Researcher: The target is anaerobic nitrite reductase Glb1-1 from fabids.

Target sequence: MGTLDTKGFTEEQEALVVKSWNAMKKNSAELGLKLFLKIFEIAPSAQKLFSFLKDSKVPLEKNTKLKPHAMSVFLMTCESAVQLRKSGKVTVRESSLKKLGANHFKYGVVDEHFEVTKFALLETIKEAVPEMWSPAMKNAWGEAYDQLVNAIKSEMKPSS

Starting minibinder: NSNSPEDKWAKAFFFHMMSLFILAGMGSKEEIREMGRQMIRENFPDDADEMIRDLEEMLEDYQ

The predicted pose of the binder on its target:
């Protein structure tokens, strides 16, 4: 890792991620739903995963079946970013990360899956805290997510 | 069907999302298991047994 790479996730970026998460967390369930709606706009194939939404008479923003999914993405990204700054690595048990990586490899997760989630995450944050949104905020959350992706990819065993 | 490009993409995305839930430590092991099983059965019935086994393996080390 070179000195230029050390600017990949900085104390300033961590502070931005933590501060914005603290502002958003009271609305995390609704923001999580918006995250999935943006995923559906980008990648209609993802709508299949959530066919249970078609039978719901509850408005999407109050759908309790989606809240756990979306809240986890926000919390995971923030927690991973904080732990990466503290320990220099994503804080998971080594055996868990290996199993997650192997599963990503088995099911053929590709860059598009990671990028769809990243775009949806960034757009959701932009809409949630527009007063805090800036190129620096976008880069902070994007880098936090990229570091998590890199940890997963390191366990996906190269496709060769 | 289960081998369409859309289904293959959706299966991959499902496991990516479940992995994020596991990494975040969000919810109890049982809550994550039941949500994942429900989504698998509803969306991928032809592959459900295999996918559920893979989900259970991912959860083995989860507290």
């Amino acid at each position: 890792m070179g000195t230029l790479d050390t600017k990949g996730f900085t104390e300033e970026q961590e502070a931005l991620v933590v501060k914005s998460w603290n502002a958003m967390k009271k609305n995390s369930a609704e923001l999580g739903l918006k995250l999935f709606l943006k995923i559906f706009e980008i990648a209609p194939s993802a709508q299949k995963l959530f066919s249970f939404l078609k039978d719901s008479k509850v408005p999407l923003e109050k759908n309790t079946k989606l809240k756990p999914h979306a809240m986890s993405v926000f919390l995971m990204t923030c927690e991973s970013a904080v732990q990466l700054r503290k320990s220099g690595k994503v804080t998971v048990r080594e055996s868990s990360l290996k199993k997650l990586g192997a599963n990503h490899f088995k099911y053929g997760v590709v860059d598009e899956h990671f990028e769809v989630t990243k775009f949806a995450l960034l757009e959701t944050i932009k809409e949630a805290v527009p007063e805090m949104w800036s190129p620096a905020m976008k880069n902070a959350w994007g880098e936090a997510y990229d570091q998590l992706v890199n940890a997963i990819k390191s366990e996906m065993k190269p496709s060769s | 069907n289960s081998n369409s490009p859309e289904d293959k993409w959706a299966k991959a995305f499902f496991f990516h999302m479940m992995s994020l839930f596991i990494l975040a430590g969000m919810g109890s092991k049982e809550e994550i298991r039941e949500m994942g099983r429900q989504m698998i059965r509803e969306n991928f019935p032809d592959d459900a047994d295999e996918m559920i086994r893979d989900l259970e393996e991912m959860l083995e080390d989860y507290q």

Modeller: All structures and changes in binding here are computed, and none is confirmed by measurement.

Researcher: What does F13M/D49E do to the binder? Phe13 rests against target Ile39, Ala46, Leu49 and His113, while Asp49 has no lasting contact.

Modeller: Predicted affinity is higher, so this mutant becomes the parent. Met13 meets target His113 and Val116, and Glu49 stays unengaged. Flexible methionine may fit better than a rigid ring, though neither edit is isolated.

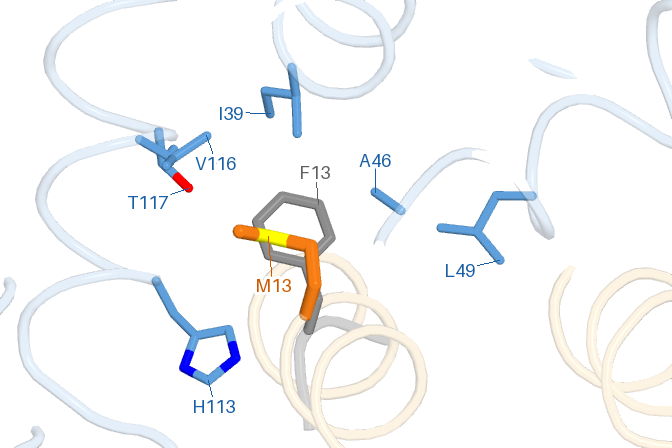
F13M beside target Leu49, His113 and Val116, with the old side chain gray, the new one orange and target residues blue. The close-ups each come from a single predicted structure, whose polar contacts are dashed; the text counts only contacts that most of the models share.

Researcher: And W9R/A12F? Trp9 lies against target Ala43, Ser45 and Ala46 and hydrogen-bonds to Glu112 and His113. Ala12 touches Tyr107, Val109 and His113.

Modeller: It is predicted to be severely damaging, and the parent stays. No reliable pose emerges. Arginine may be a poor substitute for the broad indole, or phenylalanine may overfill alanine's space.

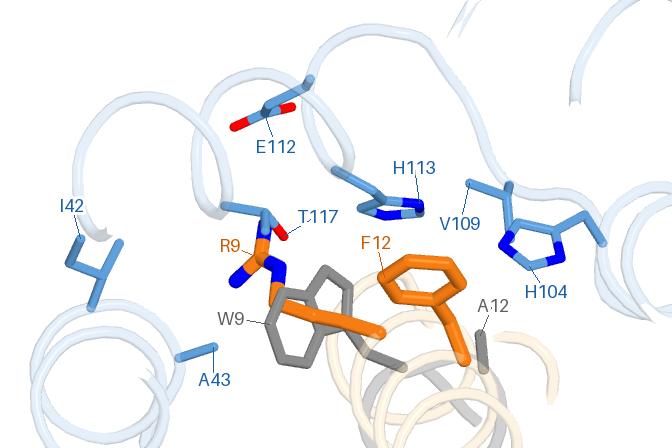
W9R/A12F near target Ala43, Val109, Glu112 and His113.

Researcher: What about E6D/A24S? Glu6 touches target Ser45, and Ala24 grazes Met76.

Modeller: The pair is predicted to be advantageous and joins the parent. Asp6 hydrogen-bonds to target Ser45. Ser24 meets Met76, Glu79 and Ser80, with a backbone hydrogen bond to Ser80. Short polar side chains seem to suit both spots.

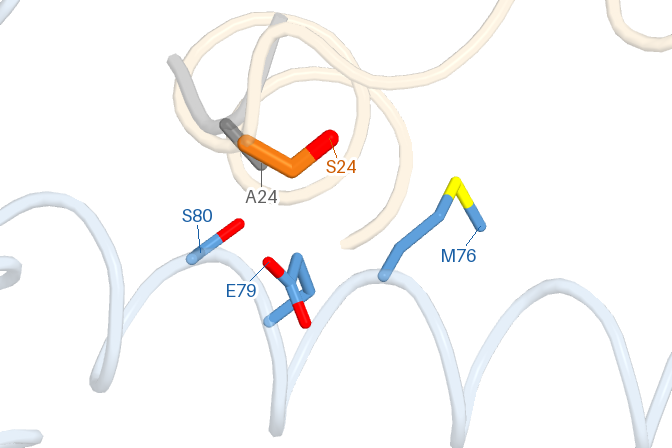
A24S near target Met76, Glu79 and Ser80, with the old binder overlaid on the new pose.

Researcher: In E42D/D54N, Glu42 starts with a backbone hydrogen bond to target Ser51. Asp54 has a salt bridge to Lys106 and a hydrogen bond to Tyr107.

Modeller: Predicted affinity is lower, so neither edit is kept. Asp42 only brushes target Ser51. Asn54 hydrogen-bonds to Lys106 and Tyr107 but lacks the charge for a salt bridge. Either loss could matter.

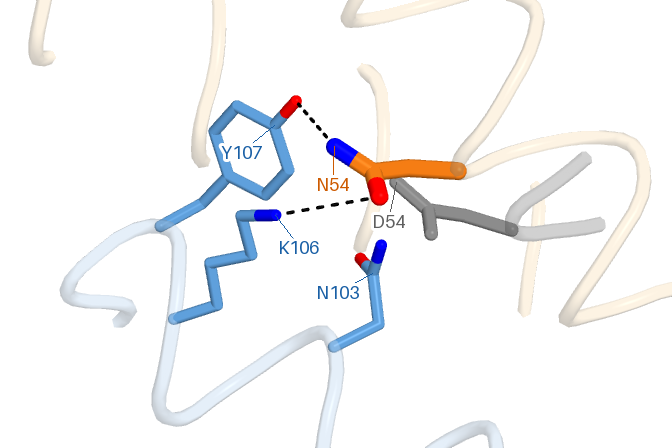
D54N near target Asn103, Lys106 and Tyr107.

Researcher: How does A10V/F14K fare? Ala10 touches target Lys48, and Phe14 touches Leu49.

Modeller: Predicted affinity is much lower, and the parent stands. Val10 meets target Leu49, while Lys14 finds no stable partner. Lysine probably covers that leucine poorly, and branched valine is less suited to a helix than alanine.

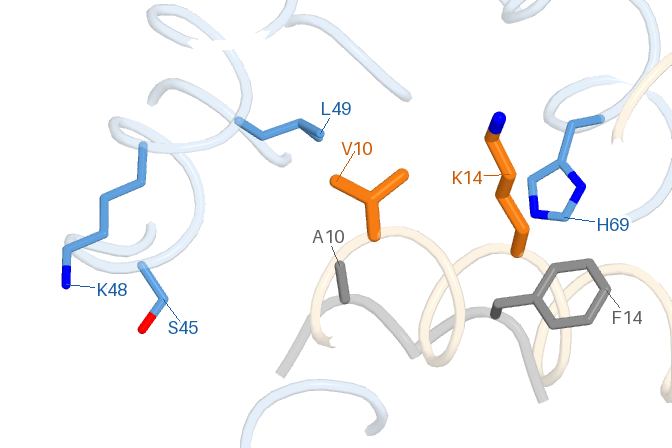
A10V/F14K near target Ser45, Lys48 and Leu49.

Researcher: What of S24T/E50R? Ser24 contacts target Met76, Glu79 and Ser80, and Glu50 forms a salt bridge with Lys106.

Modeller: This mutant is predicted to be damaging and is dropped. Thr24 retains only target Ser80. Arg50 hydrogen-bonds to Tyr107, but replaces the salt bridge with a positive charge near Lys106, a plausible penalty.

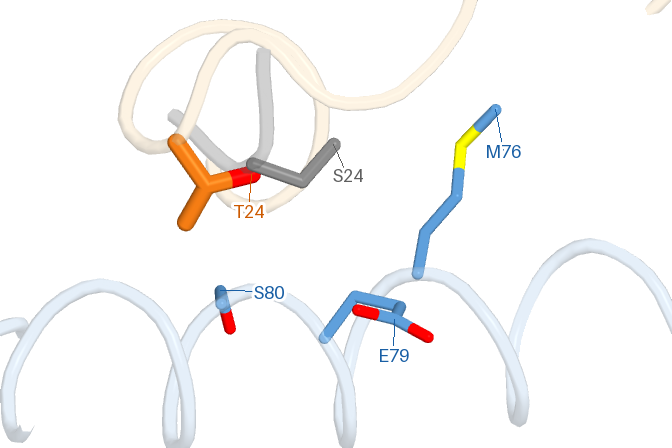
S24T near target Met76, Glu79 and Ser80.

Researcher: Take M13A/F15L. Met13 now touches target Leu49, His113 and Val116, and Phe15 lies against Asn103 and Tyr107.

Modeller: Predicted affinity is far lower, so the parent is unchanged. Ala13 reaches only target Leu49, whereas Leu15 keeps both neighbours and adds His104. A gap at position 13 is a likely cost, though losing the ring at 15 may contribute.

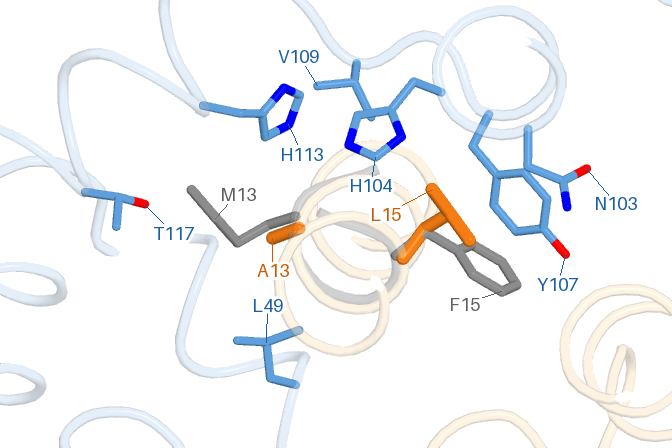
M13A/F15L near target Leu49, Asn103, Tyr107 and His113.

Researcher: And D7Y/N43E? Asp7 forms a salt bridge with target Lys48. Asn43 hydrogen-bonds to the backbone of Leu49, Phe50 and Ser51.

Modeller: Predicted affinity is lower, and both edits are discarded. Tyr7 holds no contact, though binder Asp6 takes over the salt bridge. Glu43 touches target Leu49 and Phe52 without those hydrogen bonds, perhaps because a carboxylate cannot donate them as an amide can.

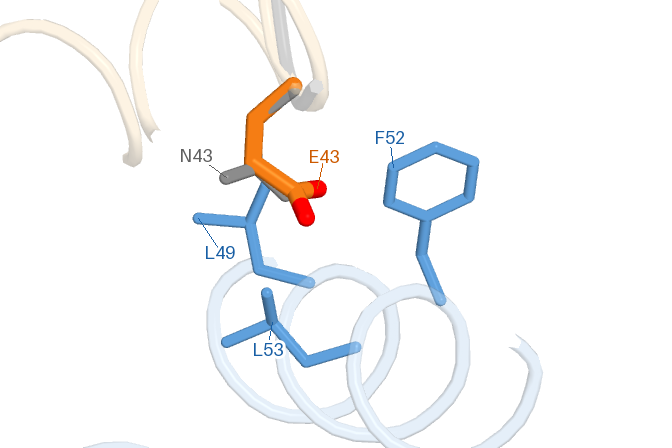
N43E near target Leu49, Phe52 and Leu53, with the old binder overlaid on the new pose.

Researcher: What happens with L23E/E57A? Leu23 nestles against target Val92, Leu100 and Ile152, while Glu57 skims Lys99.

Modeller: It is predicted to be strongly damaging and is set aside. Glu23 leaves target Leu100 and Ile152 and hydrogen-bonds to the backbone of Arg93, Glu94 and Ser95. Ala57 has no stable contact. The new bonds probably cannot repay the lost hydrophobic packing.

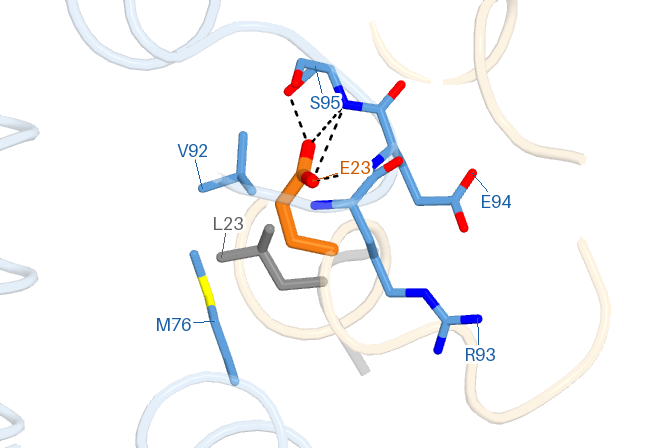
L23E near target Val92, Arg93, Glu94 and Ser95, with the old binder overlaid on the new pose.

Researcher: In S19F/E57G, Ser19 starts against target Leu100, with Glu57 again at the fringe of Lys99.

Modeller: Predicted affinity is much lower, so we keep the parent. Phe19 adds target His104 and Ile152, and Gly57 remains marginal. The ring may crowd the interface, or glycine may loosen the binder's third helix.

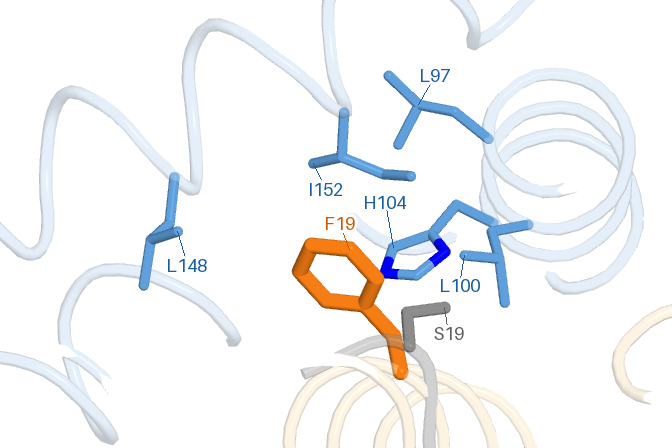
S19F near target Leu100, His104 and Ile152.

Researcher: How about F21Y/E57D? Phe21 leans on target Met76, and Glu57 hardly reaches Lys99.

Modeller: This is predicted to be tolerated, with about the same affinity, and the parent remains. Tyr21 has no persistent contact, and Asp57 still grazes target Lys99. Both edits are conservative, which may explain it.

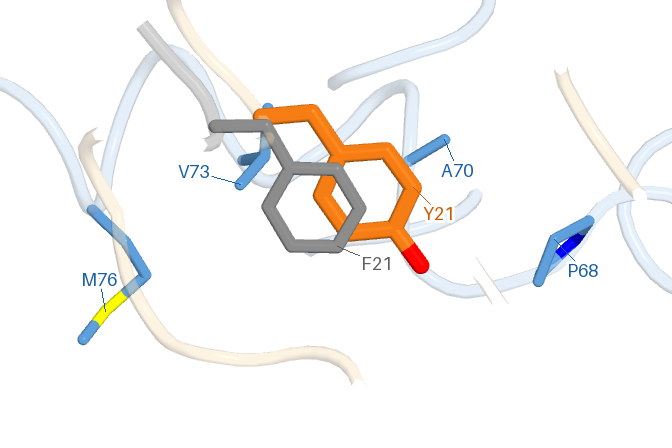
F21Y near target Pro68, Val73 and Met76.

Researcher: And F21Y/G27M? Phe21 touches target Met76, while Gly27, in a binder loop, has no regular partner.

Modeller: Predicted affinity is higher, making this the new parent. Tyr21 contacts target Ser72, Val73 and Met76, hydrogen-bonding to Ser72 and the Val73 backbone. Met27 also covers Met76. Since F21Y brought no predicted gain alongside E57D, methionine may supply the benefit or help seat the tyrosine.

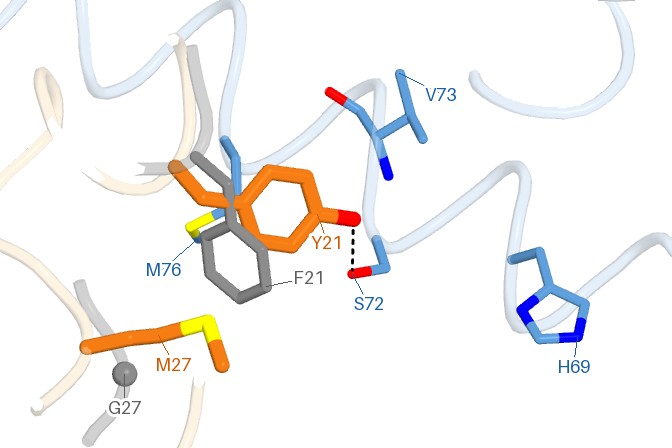
F21Y/G27M near target Ser72, Val73 and Met76.

Researcher: What does A10Q/E60Q do? Ala10 sits against target Lys48, and Glu60 forms a salt bridge with Lys99.

Modeller: It is predicted to be very damaging and is not retained. Gln10 hydrogen-bonds to the backbone of target Ser45. Gln60 still touches Lys99 but loses the salt bridge, and binder Asp7 loses its bridge to Lys48. As with valine, extra bulk at 10 may disturb the fit.

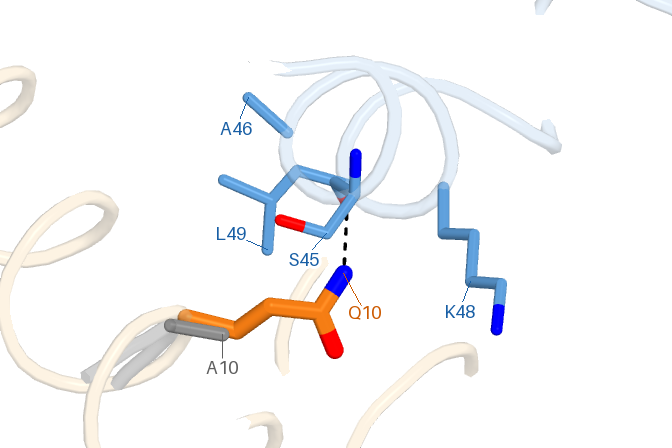
A10Q near target Ser45, Lys48 and Leu49, with the old binder overlaid on the new pose.

Researcher: Consider L23I/D54A. Leu23 contacts target Val92, Leu100, Leu148 and Ile152, and Asp54 bonds to Lys106 and Tyr107.

Modeller: Predicted affinity is far lower, and the parent holds. Ile23 trades target Leu148 for Ser80 and Val90. Ala54 merely touches Tyr107, without the salt bridge or hydrogen bond. Those losses are a likely cause, though isoleucine's shape may also count.

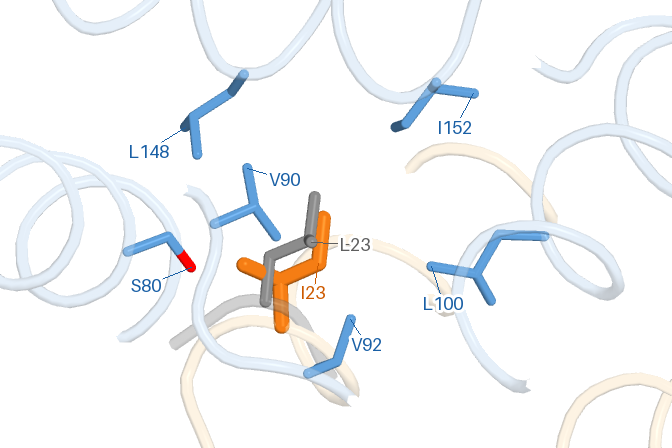
L23I near target Val92, Leu100, Leu148 and Ile152.

Researcher: And A12P/D54N? Ala12 tucks against target Tyr107, Val109 and His113, and Asp54 pairs with Lys106 and Tyr107.

Modeller: This pair is predicted to be damaging and is left out. Pro12 loses target Tyr107 and may distort the binder's first helix. Asn54 again forms hydrogen bonds but no salt bridge, consistent with charge mattering there.

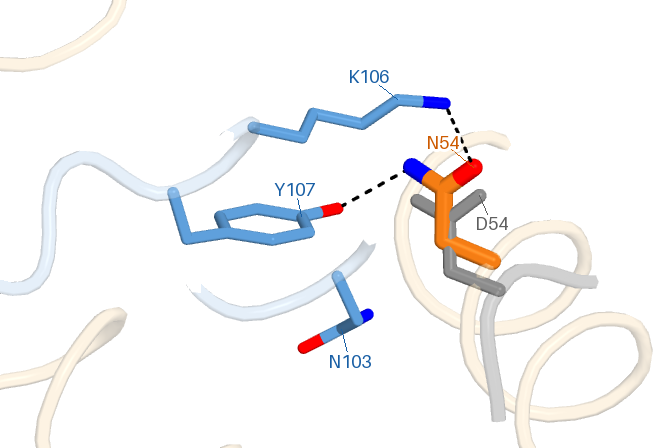
D54N beside target Asn103, Lys106 and Tyr107.

Researcher: What about D6M/S24W? Asp6 hydrogen-bonds to target Ser45 and touches Lys48. Ser24 sits against Glu79 and Ser80.

Modeller: Predicted affinity is much lower, so the parent is retained. The pose shifts, Met6 touches target Ser45 without a hydrogen bond, and Trp24 meets Leu148. Tryptophan is probably too large for serine's place.

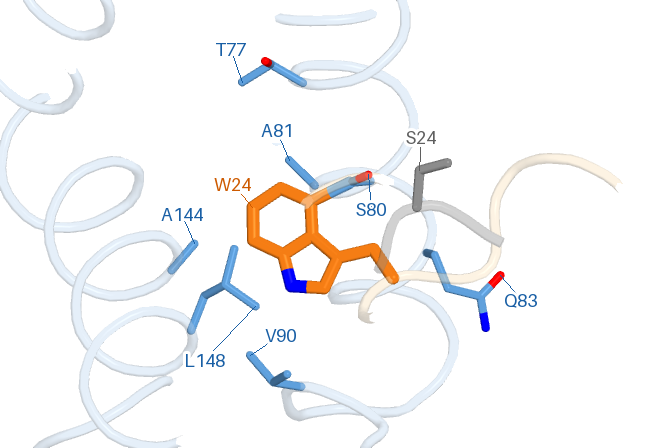
S24W near target Thr77, Ser80 and Leu148.

Researcher: Which design is best overall?

Modeller: The one carrying E6D/F13M/F21Y/A24S/G27M/D49E, with a confidently modelled interface and far higher predicted affinity than the start.

Final sequence: NSNSPDDKWAKAMFFHMMSLYILSGMMSKEEIREMGRQMIRENFPDDAEEMIRDLEEMLEDYQ

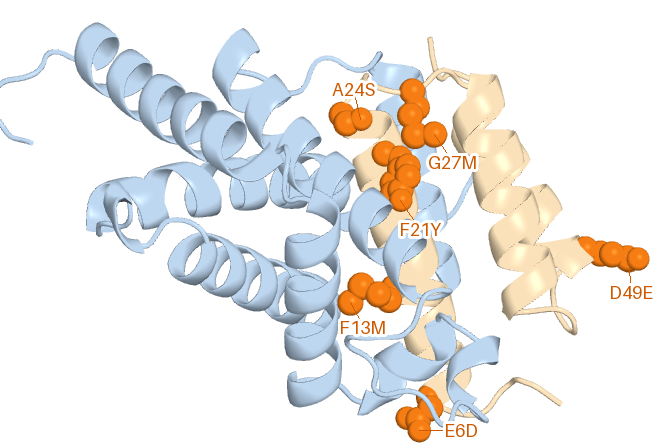
The whole final complex, with the target pale blue, the binder pale orange and side chains that differ from the start as orange spheres.

Researcher: What does this target want from a binder?

Modeller: Edits came in pairs, so single-position preferences are inferences. The predictions favor a first helix with large hydrophobic side chains: Trp9 and Met13 by target His113, and Leu23 among Val92, Leu100, Leu148 and Ile152. Binder His16, never varied, hydrogen-bonds to target His104 and Tyr145. They favor small residues at binder positions 10, 12, 19 and 24, and Tyr21 with Met27 over target Met76.

Around that core, they favor short polar Asp6 by target Ser45, Asn43 against the backbone around Leu49, and acids facing target lysines: Asp7 for Lys48, Glu50 and Asp54 for Lys106, and Glu60 for Lys99. They disfavor removing those charges, placing charge at 9, 14 or 23, enlarging the small residues, and putting proline or glycine into the helices.